The nanobody covered a patch on the death domain of NF-κB p105 where short helical stretches and two loops meet. Every structure here, and every gain or loss in binding, was computed rather than measured.

Target sequence: QGDMKQLAEDVKLQLYKLLEIPDPDKNWATLAQKLGLGILNNAFRLSPAPSKTLMDNYEVSGGTVRELVEALRQMGYTEAIEVIQAAS

Starting nanobody, numbered sequentially rather than by an antibody scheme: AVQLQASGGGFVQPGGSLRLSCAASGFTFSSYMMAWFRQAPGKEREFVSSISGSGDNNQYADSVKGRFTISRDNSKNTVYLQMNSLRAEDTATYYCAAKPDSTFRMYYDYWGQGTQVTVSS

The two are predicted to dock like this:
Amino acid sequence: QGDMKQLAEDVKLQLYKLLEIPDPDKNWATLAQKLGLGILNNAFRLSPAPSKTLMDNYEVSGGTVRELVEALRQMGYTEAIEVIQAAS
Amino acid sequence: AVQLQASGGGFVQPGGSLRLSCAASGFTFSSYMMAWFRQAPGKEREFVSSISGSGDNNQYADSVKGRFTISRDNSKNTVYLQMNSLRAEDTATYYCAAKPDSTFRMYYDYWGQGTQVTVSS
């Protein structure tokens, strides 16, 4: 069970919305690349909820909140980091 | 004006087959991914299947995998849903929907009016 279970559902929902924008530095496809999941991006895009599908895959693979924050930091996505660090 | 016109629904016995069509106009069809959703009375709309603008990639809800096949013909601006081995739980209004293939958004921009599929003995 990964560290990701510590995130409240409302925090995850805020993250999904923040990642579903056309900004090439702040979208879920770029996050997937940073998390080592970029090969699945075609599948994520075709799913009914791309950001949720990405995050569910990351969680099931044992991904941690620390690694998620580091990926967001590499993207320069301060708003998304703040949502996580506010802890609900 | 964008139009998505779904057709091909009807009454069928369990185990039967139907083929739905969705004819599109008013946008560059090959630049849009297409999806099928369905909604039974009193239930929330649920995802059935989607296909990329080129047709090279697709996805299915687990409940329909192996029974339904999505395809598209970009020369006819039409997406299809071949439904085999139909069951009573497949009874619903089926809607086609479209959004740009390049978008990161979850929501679809355009929706058809729906076509009724009823599976009953």
């Amino acid at each position: 069970q990964g560290d990701m279970k510590q995130l409240a559902e409302d925090v995850k929902l805020q993250l999904y919305k923040l990642l579903e924008i056309p900004d090439p530095d702040k979208n879920w496809a770029t996050l997937a690349q940073k998390l080592g999941l970029g090969i699945l991006n075609n599948a994520f895009r075709l799913s009914p909820a791309p950001s949720k599908t990405l995050m569910d895959n990351y969680e099931v693979s044992g991904g941690t909140v620390r690694e998620l924050v580091e990926a967001l930091r590499q993207m320069g996505y301060t708003e998304a980091i703040e949502v996580i660090q506010a802890a609900s | 004006a964008v139009q998505l016109q779904a057709s091909g629904g009807g009454f069928v016995q369990p185990g039967g087959s139907l083929r739905l069509s969705c004819a599109a106009s008013g946008f560059t069809f090959s630049s849009y991914m297409m999806a099928w959703f369905r909604q039974a009375p009193g239930k929330e709309r649920e995802f059935v299947s989607s296909i990329s603008g080129s047709g090279d990639n697709n996805q299915y809800a687990d409940s329909v995998k192996g029974r339904f096949t999505i395809s598209r013909d970009n020369s006819k601006n039409t997406v299809y849903l071949q439904m085999n081995s139909l069951r009573a739980e497949d009874t619903a209004t089926y809607y086609c929907a479209a959004k740009p293939d390049s978008t990161f958004r979850m929501y679809y921009d355009y929706w058809g009016q729906g076509t009724q599929v009823t599976v009953s003995s």

At the start, binder Met33, Ser50 and Gln59 surrounded target Leu46, and binder Phe47 rested on target Pro48. From CDR3, Phe104 lay across the region around target Trp28, while Met106 met target Ala49 and Pro50.

For N57V, in CDR2, predicted binding was lower than for the starting design. Asn57 had only grazed target Asn42 and Leu46, yet with valine the nanobody had no reliable placement. Such faint contacts did not explain the loss.

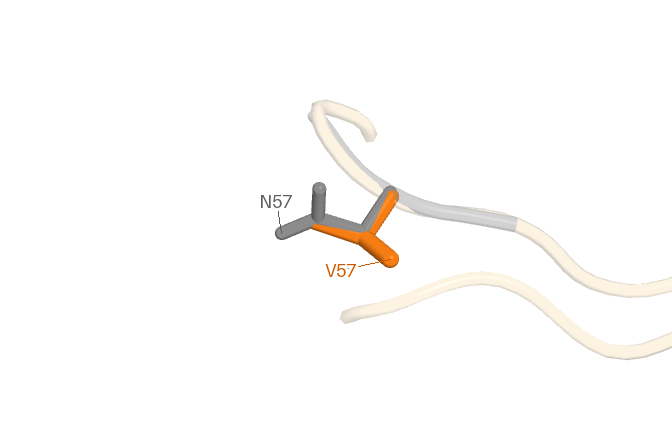
N57V, with the old binder laid onto the new pose, the old side chain gray and the new one orange; target residues, blue in close-ups, were too distant to draw. Only one of the repeated predictions is pictured each time, with dashes for its possible hydrogen bonds; some don't hold up in repeat predictions, and the text doesn't count them.

The thing to know about M33I, in CDR1, is that it strengthened the modelled interaction. Methionine had touched target Leu46, whereas isoleucine reached both Arg45 and Leu46, and binder Ser52 also settled against that leucine. A compact, β-branched side chain probably fitted this helix end more snugly. This became the working design.

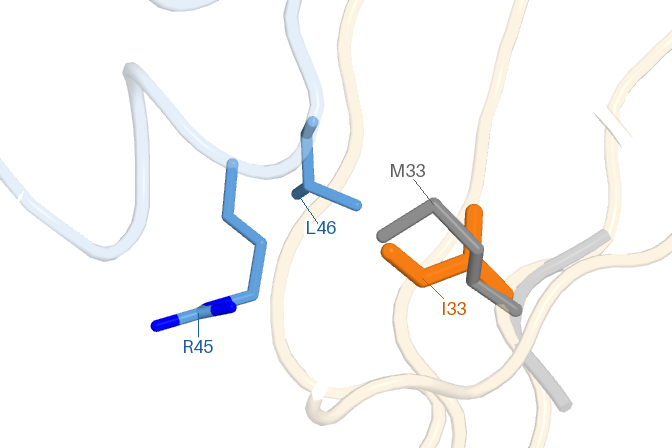
M33I beside target Arg45 and Leu46.

The F104R+M106R design was predicted to bind far worse. Phe104 had contacted target Glu20, Pro22, Asn27, Trp28 and Ala29, with a backbone hydrogen bond to Trp28, and Met106 had leaned on target Ala49. With two arginines in their place, no convincing complex emerged. Burying that much charge may have been costly, though neither replacement was tested alone.

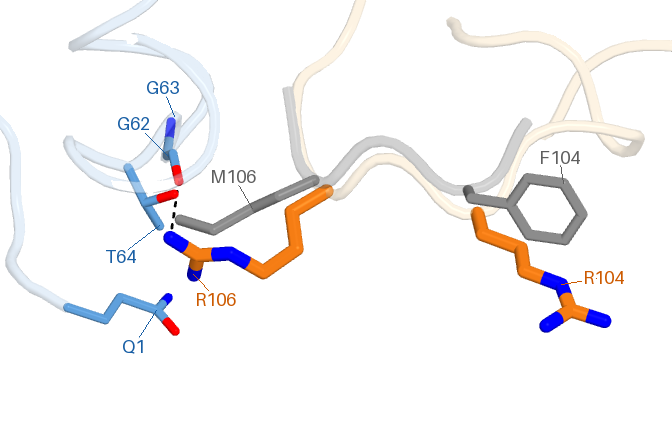
F104R+M106R, with the old binder overlaid on the new pose, near target Gln1, Gly62, Gly63 and Thr64.

For I33F, the computed strength of binding shrank sharply. Isoleucine's fit against target Arg45 and Leu46 gave way to an uncertain pose. Phenylalanine is also hydrophobic, so its size and shape were the likely problem.

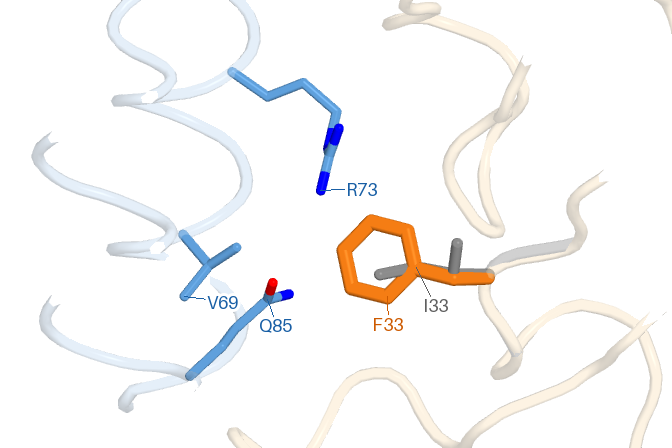
I33F, with the old binder overlaid on the new pose, near target Val69, Arg73 and Gln85.

The effect of S50Y, in CDR2, was a large reduction in predicted engagement. Serine had hydrogen-bonded to the backbone of target Leu46, and with tyrosine the binding mode was unresolved. Tyrosine carries its hydroxyl beyond a bulky ring, presumably too far out for such a close approach.

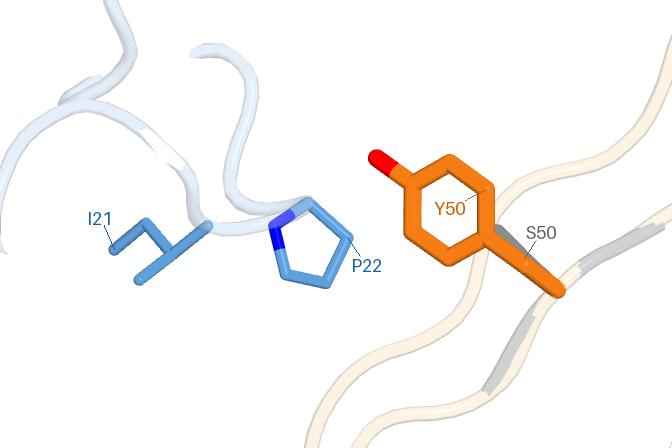
S50Y, with the old binder overlaid on the new pose, near target Ile21 and Pro22.

For F104Y+R105Q, predicted binding was higher. Tyr104 no longer touched target Pro22 but kept the ring's other contacts and the backbone hydrogen bond to Trp28. Gln105, like the arginine before it, only brushed target Glu20. Elsewhere, target Arg45 gained a salt bridge with binder Asp101 and lost a backbone hydrogen bond with binder Thr103, while binder Ser52 left target Leu46. A small shift of CDR3 favoring the salt bridge might explain the gain, but neither replacement could be credited separately. Both were carried forward.

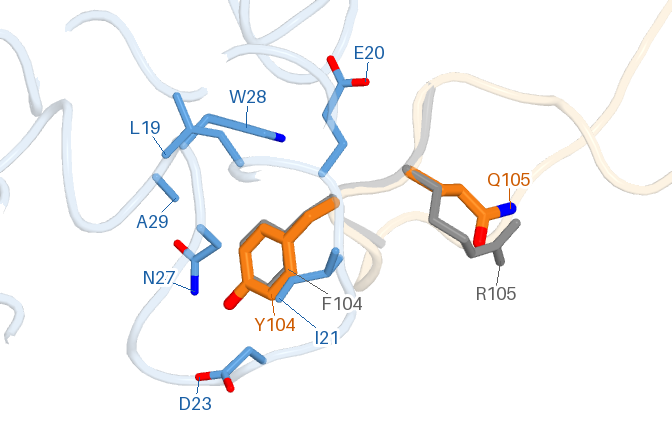
F104Y+R105Q among target residues including Glu20, Asn27, Trp28 and Ala29.

The main point about S50Y+Y104W is that it greatly weakened the modelled interaction. Ser50 and Tyr104 had supplied hydrogen bonds to target Leu46 and Trp28, respectively, and enlarging both left no dependable pose. S50Y had already been damaging alone, so this said little about tryptophan.

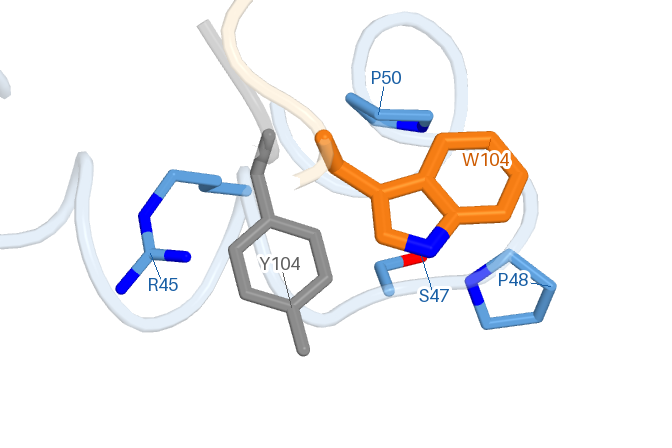
Y104W, with the old binder overlaid on the new pose, near target Arg45, Ser47, Pro48 and Pro50.

The I33L+Q105R design was expected to bind much worse. Ile33 had sat against target Arg45 and Leu46, with Gln105 scarcely reaching target Glu20, and the new pair could not be placed with confidence. Earlier working designs had tolerated Arg105, so suspicion fell on leucine's different branching, although this design did not isolate it.

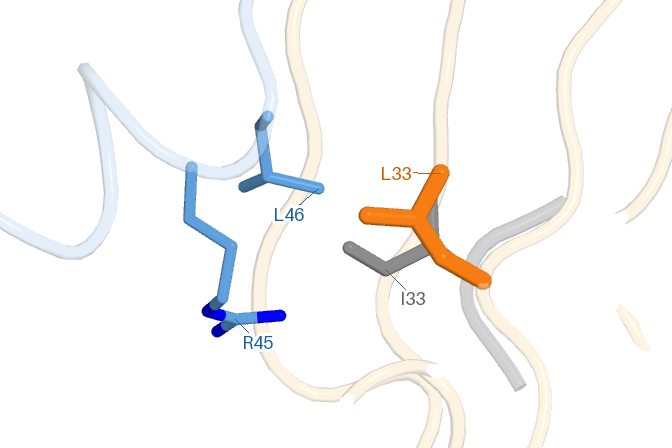
I33L beside target Arg45 and Leu46.

For I33F+Q105R, predicted binding strength fell steeply. The same close contact at binder position 33 and marginal one at 105 gave way to an ill-defined complex. Phenylalanine had done similar harm alone and was probably sufficient here.

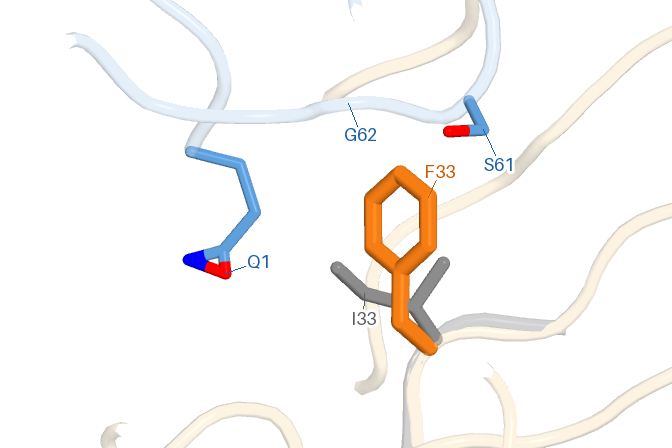
I33F, with the old binder overlaid on the new pose, near target Gln1, Ser61 and Gly62.

With I33E, computed engagement was greatly reduced relative to the working design. Isoleucine's neighbor on the target, Arg45, might have offered glutamate a salt bridge, but no trustworthy pose formed. The position seemed to need nonpolar contact with that arginine and the adjacent Leu46.

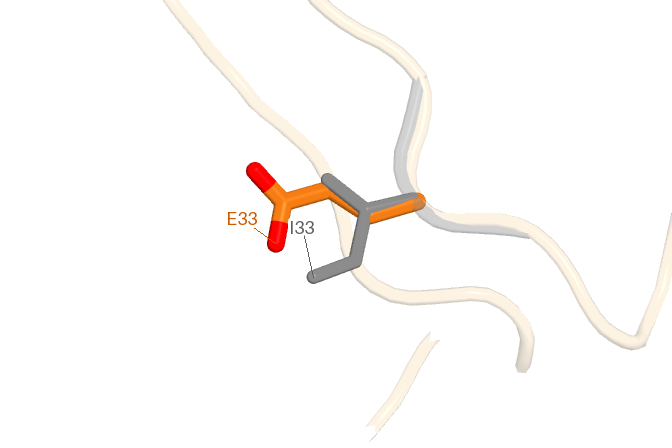
I33E, with the old binder overlaid on the new pose and no target residue near enough to draw.

For N57Y+Q59Y+M106K, predicted binding was much higher. Tyr57 kept asparagine's contact with target Asn42 and added a hydrogen bond to it. Where Gln59 had met only target Leu46, Tyr59 spread over Ala43, Leu46, Ser47 and Pro48. Lys106 lay against target Ala49 and Pro50 as methionine had, plausibly through its aliphatic stem, and binder Ser52 returned to target Leu46. Broader coverage by the CDR2 rings was the likeliest explanation, though the individual contributions were not separated. All three entered the working design.

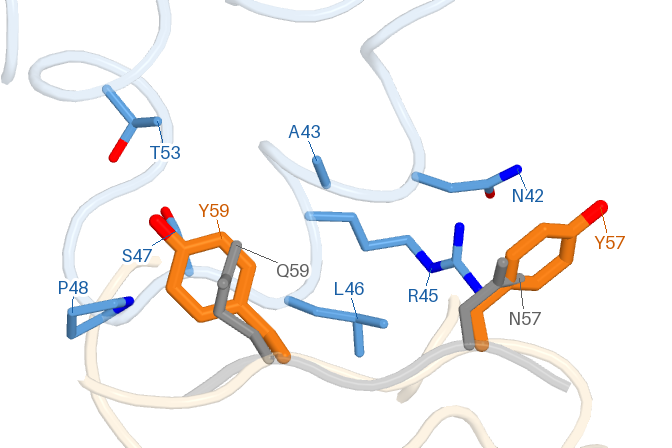
N57Y+Q59Y with target residues including Asn42, Ala43, Leu46, Ser47 and Pro48.

What mattered about I33W+S52L was that it severely weakened the predicted interaction. Ile33 and Ser52 had both rested on target Leu46, the isoleucine on Arg45 as well, and their larger successors produced no credible arrangement. Crowding around the target leucine was a reasonable inference, from either replacement or both.

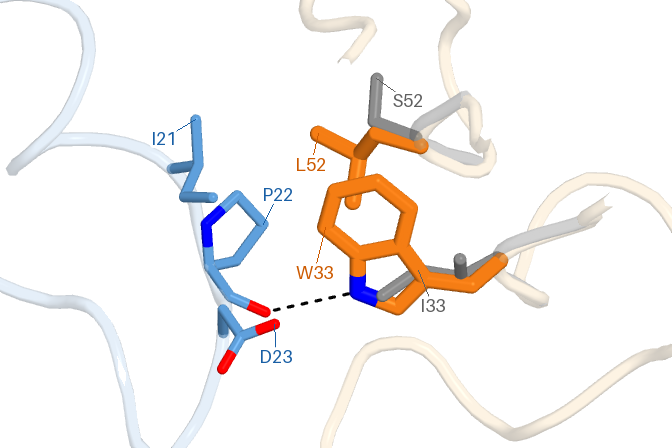
I33W+S52L, with the old binder overlaid on the new pose, near target Ile21, Pro22 and Asp23.

The S50L+D101Y+Y104R design was predicted to bind far worse. It removed the hydroxyl that bonded to target Leu46, the charge that paired with target Arg45 and the ring that lay against target Trp28. The resulting pose was too uncertain to show which loss mattered most.

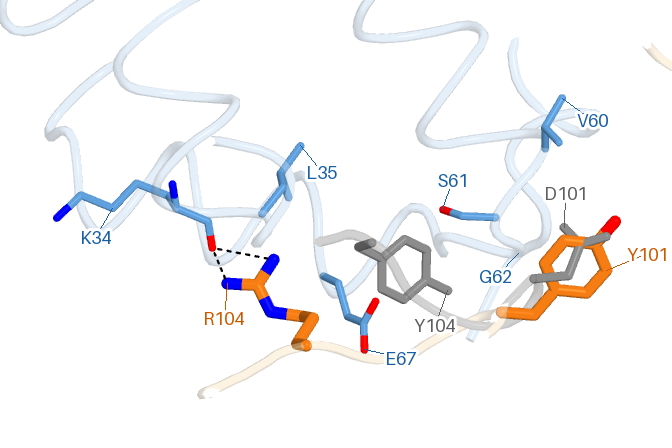
D101Y+Y104R, with the old binder overlaid on the new pose, near target residues including Lys34, Leu35, Val60 and Glu67.

For Y104E, computed binding strength dropped a long way. Glutamate kept the backbone hydrogen bond to target Trp28, still touched Trp28 and Ala29, and formed a salt bridge with Arg45, but it gave up tyrosine's contacts with target Glu20 and Asn27. Binder Lys99 and Thr103 gained backbone-mediated hydrogen bonds with target Arg45, and binder Lys106 reached target Glu20. Against that, binder Asp101 lost its salt bridge, Tyr57 its hydrogen bond to target Asn42, and Tyr59 its contact with target Ala43. Apparently one salt bridge had merely displaced another, at the cost of aromatic packing and some of the CDR2 fit.

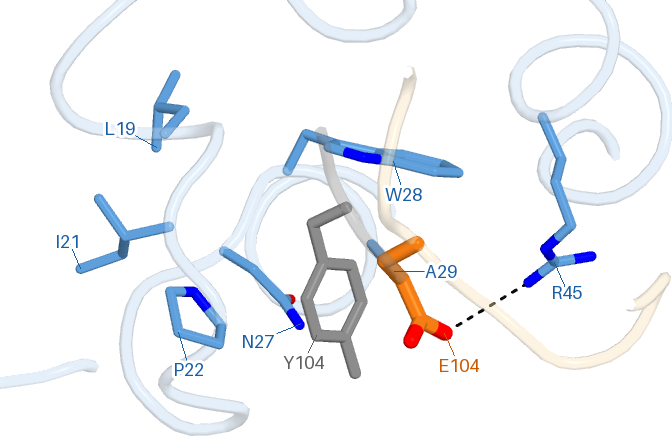
Y104E among target residues including Asn27, Trp28, Ala29 and Arg45.

The best design overall was M33I+N57Y+Q59Y+F104Y+R105Q+M106K, which had a confidently modelled interface and was predicted to bind far better than the start.

Final sequence: AVQLQASGGGFVQPGGSLRLSCAASGFTFSSYIMAWFRQAPGKEREFVSSISGSGDYNYYADSVKGRFTISRDNSKNTVYLQMNSLRAEDTATYYCAAKPDSTYQKYYDYWGQGTQVTVSS

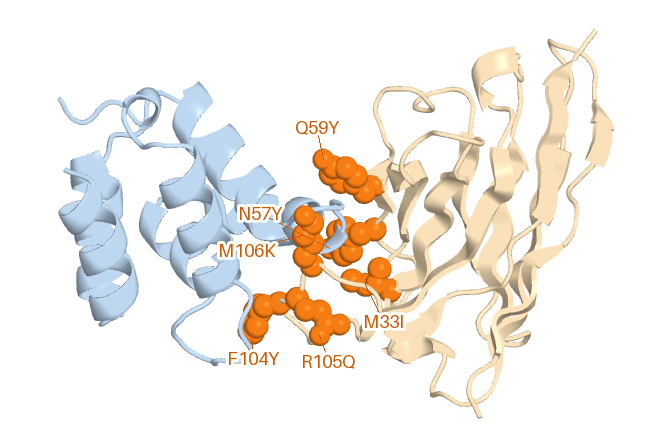
The whole final complex, with the target pale blue, the binder pale orange and the side chains that differ from the start as orange spheres.

The predictions favored a binder that fitted closely around target Arg45 and Leu46, using isoleucine at 33, small serines at 50 and 52, and Asp101 as the arginine's partner. Beside that core, the preferred combination put binder Tyr57, Tyr59 and Phe47 along the target's Asn42 to Pro48 stretch. Binder position 104 did best with phenylalanine or tyrosine against target Asn27, Trp28 and Ala29, while 106 accommodated methionine or lysine and 105 made little contact. The predictions argued against aromatic or acidic side chains at 33, and probably leucine too, as well as bulk at 50, valine at 57 and a charge in place of the ring at 104.